The target is a bacterial Rieske domain-containing protein.

Target sequence: MAFARAAKTNEITPGTIREFQVEGKAIALANVGGKFYAINNTCLHRGGPLGQGVMDKNIVTCPWHGWQYDVTTGKISQNPAVGVDCYRVEVRGEDIFVDADSPC

Starting nanobody, numbered sequentially along the chain: EVQLVESGGGLVQPGRSLTLSCAASGFISDNGLMGWYRQAPGKQRELVAAIIGDRAGYADSVKGRFTISRDNAKNSIYLQMNSLRPEDTALYYCALMQGDDDSGPGGIKKYWGQGTQVTVSS

Co-folded model of the target and the binder:
Amino acid sequence: MAFARAAKTNEITPGTIREFQVEGKAIALANVGGKFYAINNTCLHRGGPLGQGVMDKNIVTCPWHGWQYDVTTGKISQNPAVGVDCYRVEVRGEDIFVDADSPC
Amino acid sequence: EVQLVESGGGLVQPGRSLTLSCAASGFISDNGLMGWYRQAPGKQRELVAAIIGDRAGYADSVKGRFTISRDNAKNSIYLQMNSLRPEDTALYYCALMQGDDDSGPGGIKKYWGQGTQVTVSS
């Protein structure tokens, strides 16, 4: 269990999501109204990059085949029993830290 | 075309167990999202359990009592239902959500079975 620095807060505009590498994992970091959330970047369908997706409120749409996820939980919007992993996030000053081994 | 056929429903006493089966015919992608939904009379259909790849998830009302599993060789999923309660009484549907790999965004298809009745009653 270890938090690692993933990004600065100003690298992710409110209402957007971007991918980052955090300790060998591709992580999608979302800014929802000034709050930051982290999910695994790999869409369950065919591996599409969620961090290149389009946000609407807390929902990201994968750019490849349109699967949708709630970034606050990692769950598929239309079937919230399953989803991608979500991770704990801490903001420390201007830096965003992610613990890629701990569920959100 | 995919067809889903549920089986295993019946009348059981509270506290007992039942296993539902869903056999799929046609092409099922190895990343298809399969699951079980249920609908009691006069209520909305609700998600019970789902599985995609090796990930499974459950509605809060069934966690710890129900287990979903998948047998890719038989193109089937199962729902083991333990410690059944009267509120589990419903028509249980098997469902599949998968994309056509060539369709791009919005090519997601949903398929439903006919349902199998589970009645939990003294």
């Amino acid at each position: 269990m270890a938090f690692a620095r993933a990004a600065k807060t100003n690298e992710i505009t409110p209402g957007t999501i971007r991918e980052f590498q955090v300790e060998g994992k591709a992580i999608a970091l979302a800014n929802v109204g000034g709050k930051f959330y982290a999910i695994n970047n790999t869409c369950l369908h065919r591996g599409g990059p969620l961090g290149q997706g389009v946000m609407d409120k807390n929902i990201v749409t994968c750019p490849w085949h349109g699967w949708q996820y709630d970034v606050t939980t990692g769950k598929i919007s239309q079937n919230p029993a399953v989803g991608v992993d979500c991770y704990r996030v801490e903001v420390r000053g201007e830096d965003i830290f992610v613990d890629a081994d701990s569920p959100c | 075309e995919v067809q889903l056929v549920e089986s295993g429903g019946g009348l059981v006493q509270p506290g007992r167990s039942l296993t539902l089966s869903c056999a799929a015919s046609g092409f099922i992608s190895d990343n298809g999202l399969m699951g079980w939904y249920r609908q009691a009379p006069g209520k909305q259909r609700e998600l019970v359990a789902a599985i995609i790849g090796d990930r499974a998830g459950y509605a809060d009302s069934v966690k710890g009592r129900f287990t979903i599993s998948r047998d890719n060789a038989k193109n089937s999923i199962y729902l083991q239902m333990n410690s059944l309660r009267p509120e589990d009484t419903a028509l249980y549907y098997c469902a599949l959500m998968q994309g056509d790999d060539d369709s791009g965004p919005g090519g997601i298809k949903k398929y439903w079975g006919q349902g199998t009745q589970v009645t939990v009653s003294s």

All structures and outcomes here are computed, and none has been confirmed by experiment.

Step 1 is p.Ser29Asp, and this variant is predicted to bind better. In the binder's CDR1, serine only grazes target Arg46, whereas aspartate forms a salt bridge with it and hydrogen-bonds to target His45. Charge pairing likely explains the gain, and Asp29 enters the working design.

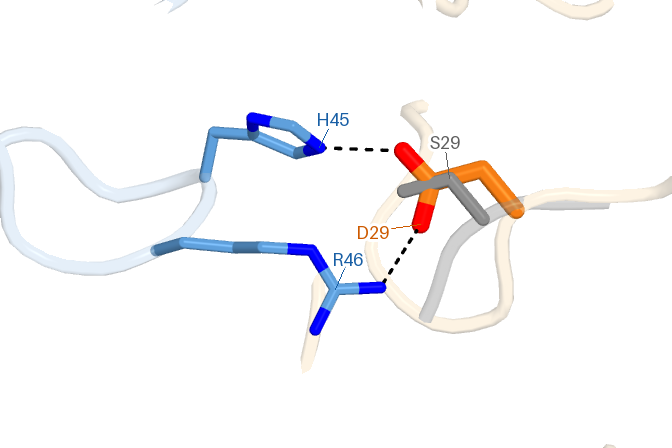
Binder p.Ser29Asp beside target His45 and Arg46, with the old binder overlaid on the new pose (old side chain gray, new orange, target blue). Only one of the repeated predictions is pictured each time, with dashes for its possible hydrogen bonds; the text goes by what most predictions agree on, which may be fewer bonds.

Should p.Leu33Ile be adopted in step 2, the target is expected to be held far more weakly. CDR1's Leu33 rests against target Trp67, Ile76 and Asn79, while the variant cannot be placed reliably. The isomers are similarly hydrophobic, so shape seems to matter in this background.

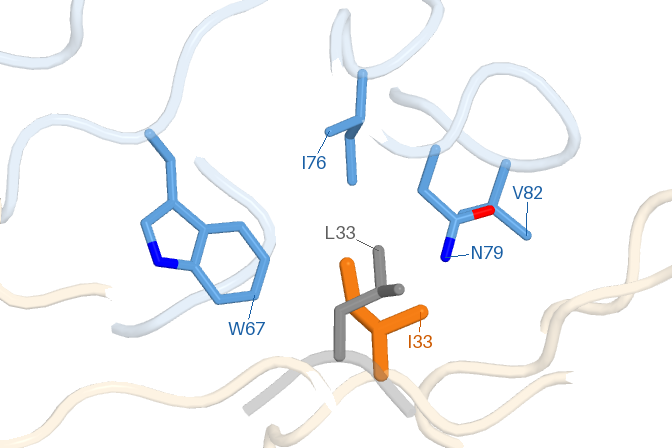
Binder p.Leu33Ile with target Trp67, Ile76, Asn79 and Val82.

With p.Leu33Phe in step 3, the binder falls far below the working design in predicted binding. No dependable complex emerges, perhaps because the ring is too bulky for leucine's place beside target Trp67.

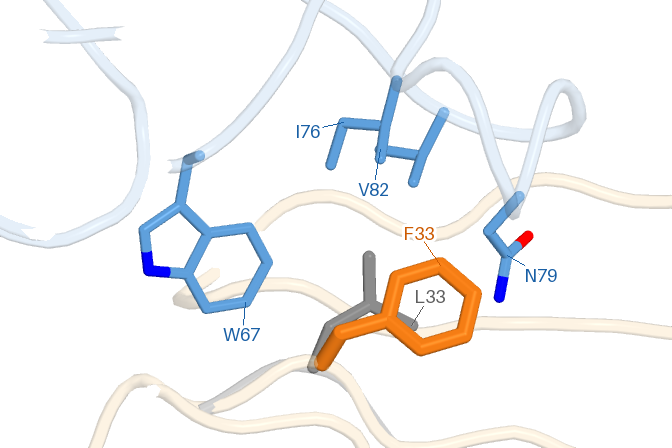
Binder p.Leu33Phe overlaid on the earlier pose, with target Trp67, Ile76, Asn79 and Val82.

In step 4, p.Met97Ile with p.Ser103Arg makes the modelled binder stick less tightly. In CDR3, isoleucine keeps methionine's contacts with target Trp67 and Gln78, and position 103 still only skims target Trp64 and His65. Binder Asn31 even gains a hydrogen bond to the backbone of target Leu44, so the contacts don't explain the loss.

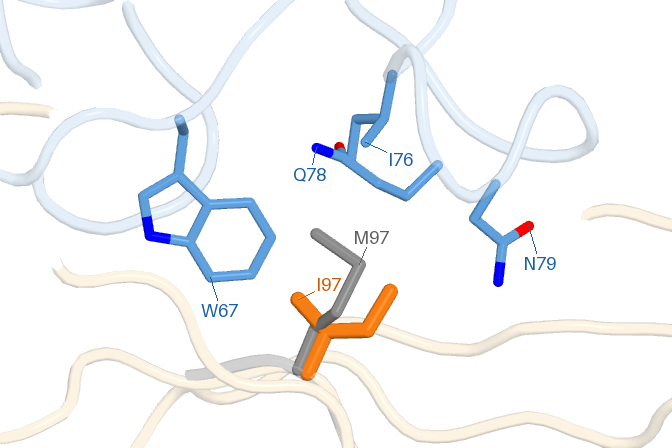
Binder p.Met97Ile with target Trp67, Ile76, Gln78 and Asn79.

For the p.Leu33Val variant in step 5, predicted binding is far worse. Its placement is uncertain, but the shorter valine may fail to fill leucine's space against target Trp67, Ile76 and Asn79.

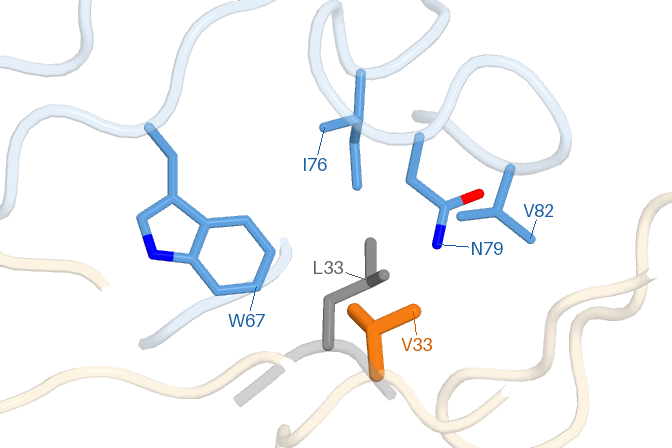
Binder p.Leu33Val with target Trp67, Ile76, Asn79 and Val82.

Adopting p.Leu33Trp and p.Tyr58Gly in step 6 would greatly weaken the predicted hold, leaving no trustworthy binding mode. CDR2's Tyr58 only brushes target Ala81, so crowding by tryptophan at Leu33's site is a plausible cause, though the mutations aren't separated.

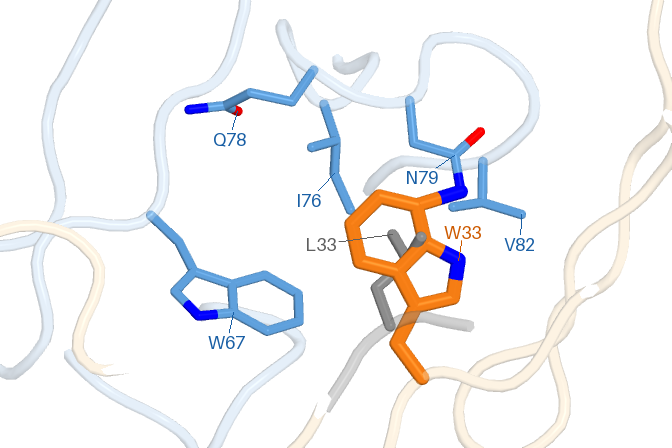
Binder p.Leu33Trp with target Trp67, Ile76, Gln78, Asn79 and Val82.

With p.Asn31Gly and p.Met97Gln in step 7, the binder roughly matches the working design in the prediction. Glycine gives up asparagine's packing and backbone hydrogen bond at target His45. Gln97 still meets target Trp67 but leaves Gln78, whose backbone also loses a hydrogen bond from binder Tyr37. These contacts may be cheap to lose, or the effects may offset. Neither mutation is kept.

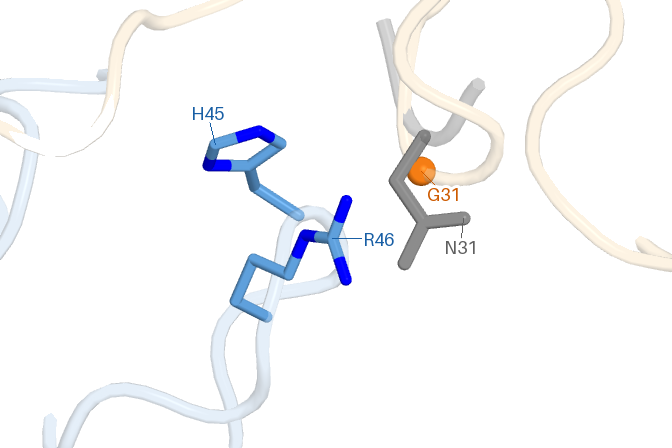
Binder p.Asn31Gly with target His45 and Arg46.

Put simply, p.Asn31Gln in step 8 leaves the modelled binder sticking about as before. The longer amide lies against target His45 and Arg46 without the backbone hydrogen bond, while binder Ile52 picks up target His45 and Ile76. It looks like an even trade, and Asn31 stays.

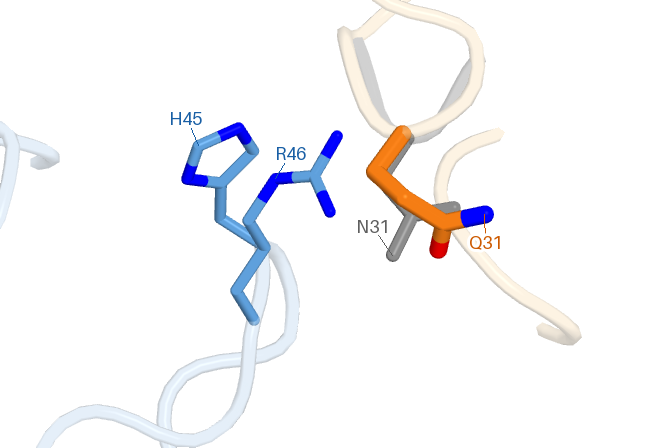
Binder p.Asn31Gln with target His45 and Arg46.

Step 9 pairs p.Ile52Phe with p.Arg55Ser, and computed binding is far worse, with no credible pose. In CDR2, Ile52 normally sits against target Leu44, Trp67 and Val82. Binder Arg55 touches target Leu44, hydrogen-bonds to the Gly83 backbone and forms a salt bridge with Asp85. Added bulk, lost charge pairing or both could be responsible.

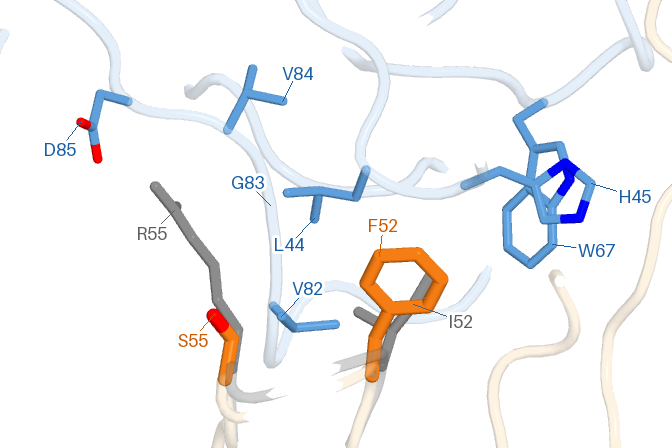
Binder p.Ile52Phe and p.Arg55Ser overlaid on the earlier pose, with target Leu44, His45, Trp67 and Val82 through Asp85.

Should p.Gly99Asn be adopted in step 10, the target is expected to be held far more tightly. This CDR3 glycine has no lasting contact, while asparagine hydrogen-bonds to target Trp67 and the His65 backbone. Binder Ile52 also gains target Ile76, although binder Tyr37 loses its bond to the target's Gln78 backbone. The amide probably satisfies polar groups that glycine cannot reach, and Asn99 is carried forward.

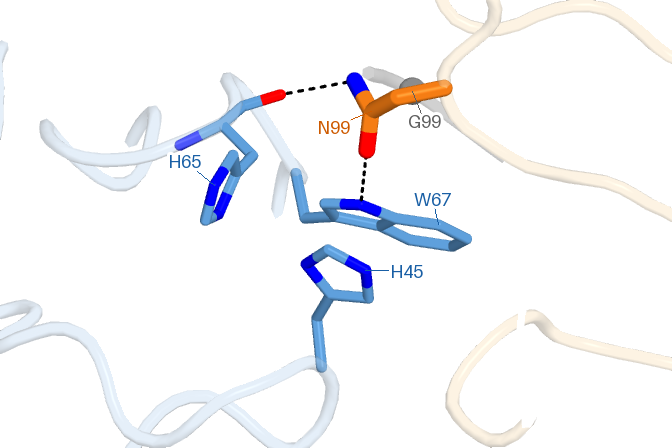
Binder p.Gly99Asn with target His45, His65 and Trp67.

With p.Leu33Phe and p.Arg55Asn in step 11, the binder is predicted to fall far short of the working design and has no reliable placement. Phenylalanine was already damaging alone, and the short, neutral asparagine cannot reproduce arginine's salt bridge to target Asp85, though its share of the loss is unknown.

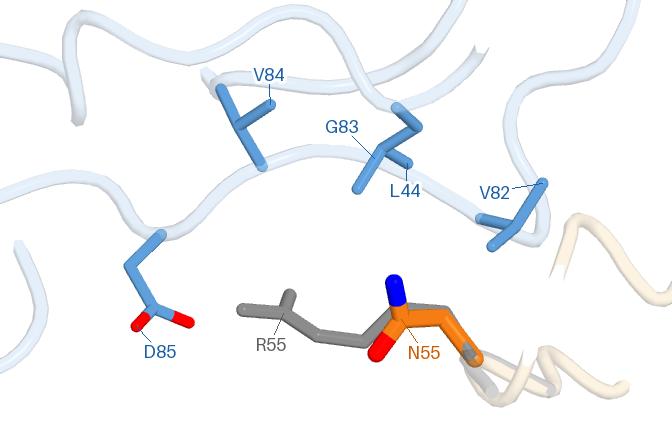
Binder p.Arg55Asn overlaid on the earlier pose, with target Leu44 and Val82 through Asp85.

In step 12, p.Asn31Ser plus p.Asn99Ser makes the modelled binder stick less tightly. Ser31 keeps target His45 but loses Arg46, and Ser99 touches target His65 without asparagine's hydrogen bonds. Binder Leu33 and Ile52 also lose target Ile76. Serine's shorter reach is a likely reason.

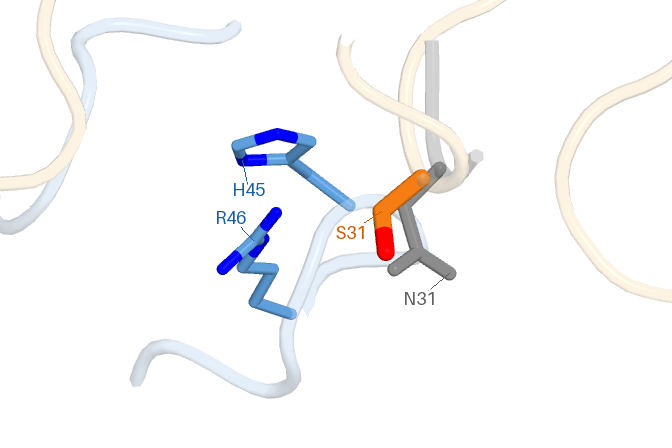
Binder p.Asn31Ser with target His45 and Arg46.

For step 13's variant, p.Asp29Glu with p.Met97Tyr, predicted binding is essentially unchanged. Glutamate preserves the hydrogen bond to target His45 and the salt bridge to Arg46, suggesting that charge matters more than length here. Tyrosine retains target Trp67 but loses Gln78. The working design stays put.

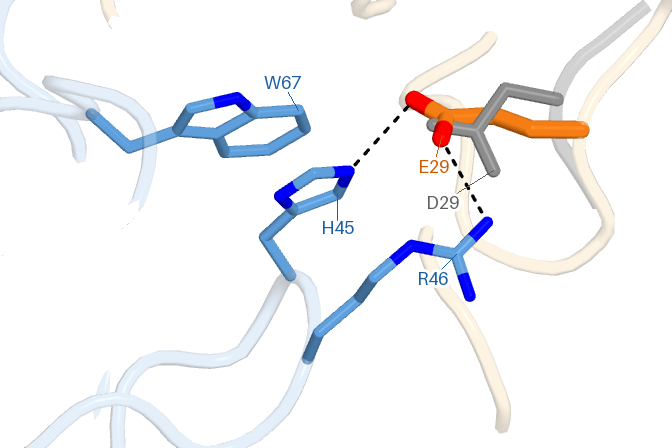
Binder p.Asp29Glu with target His45, Arg46 and Trp67.

Adopting p.Met97Gln and p.Pro105Arg in step 14 tightens the predicted hold. Gln97 keeps target Trp67 and loses Gln78, neither residue at CDR3 position 105 makes a persistent contact, and binder Arg55 slips off target Leu44. The contacts don't account for the gain, but both mutations join the working design.

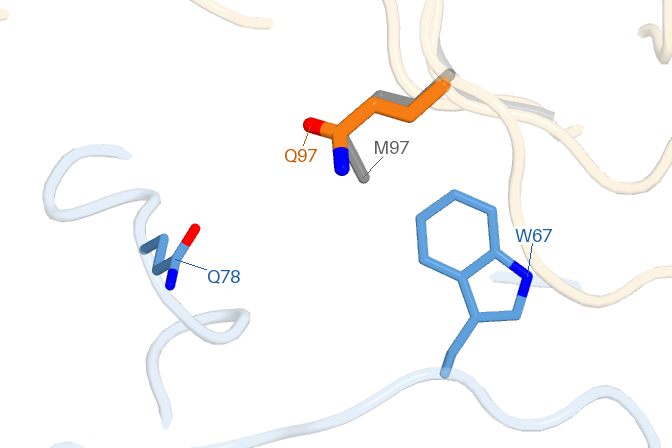
Binder p.Met97Gln with target Trp67 and Gln78.

With p.Tyr58His in step 15, the binder is expected to roughly match the working design. Either ring only grazes target Ala81, which suggests a peripheral position. Binder Arg55 regains target Leu44, but histidine is not kept.

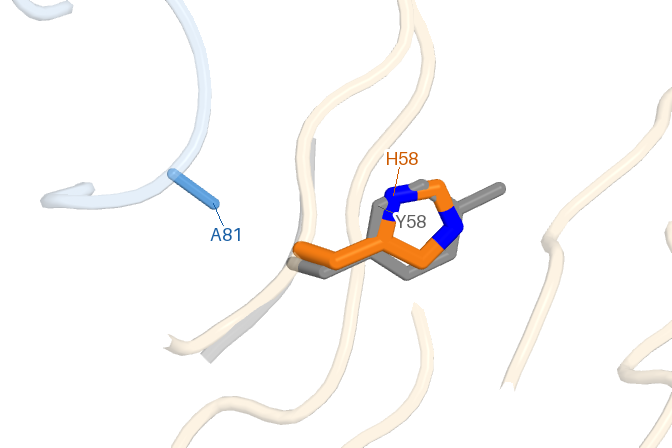
Binder p.Tyr58His with target Ala81.

In step 16, p.Asn31Gly with p.Leu33Ile makes the modelled binder stick more tightly, and both are kept. Isoleucine takes over leucine's contacts with target Trp67, Ile76 and Asn79, while Gly31 hardly touches the target. Binder Asp29 settles against target His45, and binder Gln97 swaps packing on target Trp67 for a hydrogen bond to the Gln78 backbone. The same isoleucine fared very badly in step 2. Glycine may let CDR1 adjust around it, or the CDR3 mutations acquired since may help.

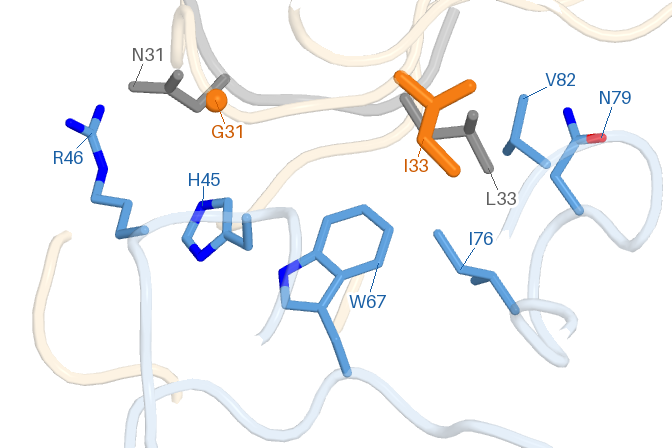
Binder p.Leu33Ile and p.Asn31Gly with target His45, Arg46, Trp67, Ile76, Asn79 and Val82.

Step 17 combines p.Tyr58Gly and p.Asn99Ser, and the variant is predicted to bind worse. Ser99 keeps the hydrogen bond to target Trp67 but loses those to His45 and the His65 backbone. That points again to serine's limited reach, although glycine could also loosen CDR2.

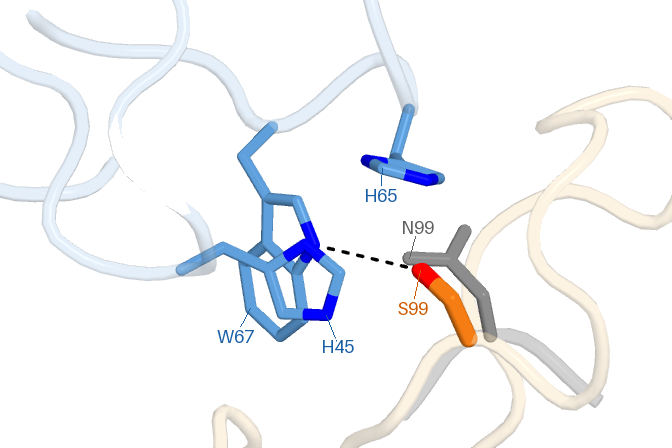
Binder p.Asn99Ser with target His45, His65 and Trp67.

Should p.Gln97Phe be adopted in step 18, the expected hold is weaker. Glutamine hydrogen-bonds to target Asn79 and the Gln78 backbone, whereas phenylalanine simply leans on Trp67 and Gln78. Nonpolar packing apparently doesn't repay the lost bonds in this design.

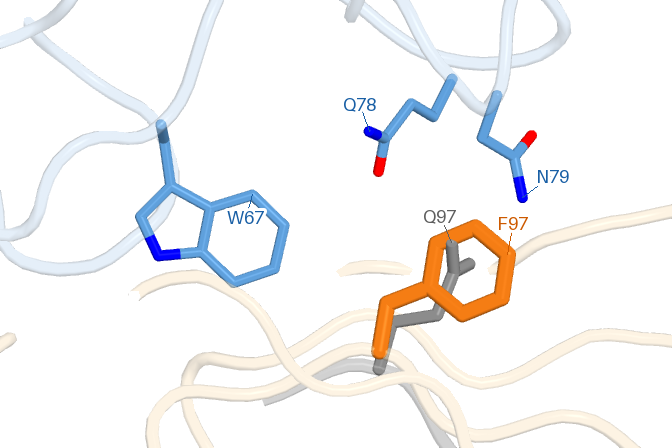
Binder p.Gln97Phe with target Trp67, Gln78 and Asn79.

With p.Gly32Ser and p.Ile33Leu in step 19, the binder underperforms the working design in the prediction. Leucine meets the same target residues as isoleucine, and Ser32 loses glycine's faint touch on target His45 and Trp67. Nearby, binder Asp29 lets go of target His45, and binder Asp30 loses its salt bridge to target Arg46, suggesting that CDR1 has shifted.

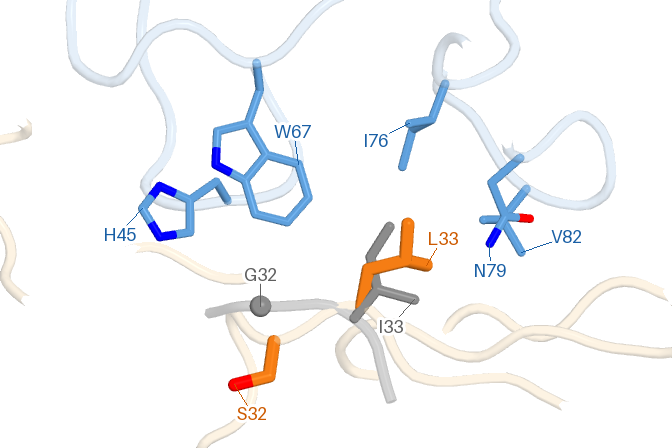
Binder p.Ile33Leu and p.Gly32Ser with target His45, Trp67, Ile76, Asn79 and Val82.

The best design is the one from step 16, carrying p.Ser29Asp, p.Asn31Gly, p.Leu33Ile, p.Met97Gln, p.Gly99Asn and p.Pro105Arg. Its interface is confidently modelled, and it is predicted to bind far better than the starting nanobody.

Final sequence: EVQLVESGGGLVQPGRSLTLSCAASGFIDDGGIMGWYRQAPGKQRELVAAIIGDRAGYADSVKGRFTISRDNAKNSIYLQMNSLRPEDTALYYCALQQNDDDSGRGGIKKYWGQGTQVTVSS

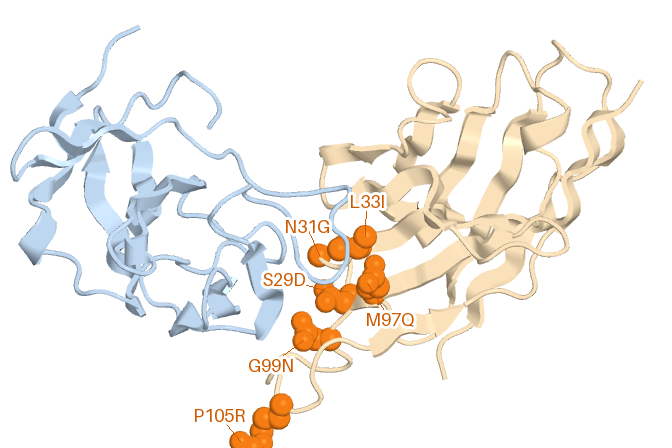
The final complex, with the target pale blue, the binder pale orange and side chains that differ from the start as orange spheres.

Against this target, the predictions favor an aliphatic core surrounded by polar contacts. Binder Ile33, Ile52 and Ile108 cover the patch around target Leu44, Trp67, Ile76 and Val82. An acid at binder position 29, alongside Asp30, pairs with target Arg46, while binder Arg55 pairs with target Asp85. In CDR3 they favor amides: Asn99 for hydrogen bonds to target His45, His65 and Trp67, and Gln97 for target Gln78 and Asn79.

They disfavor aromatics or valine at binder position 33, serine at 99, phenylalanine at 97, and Phe52 combined with Ser55. Positions 31 and 58 look more forgiving. The choice between leucine and isoleucine at 33 depends on context, with isoleucine favored here only alongside Gly31 and the revised CDR3.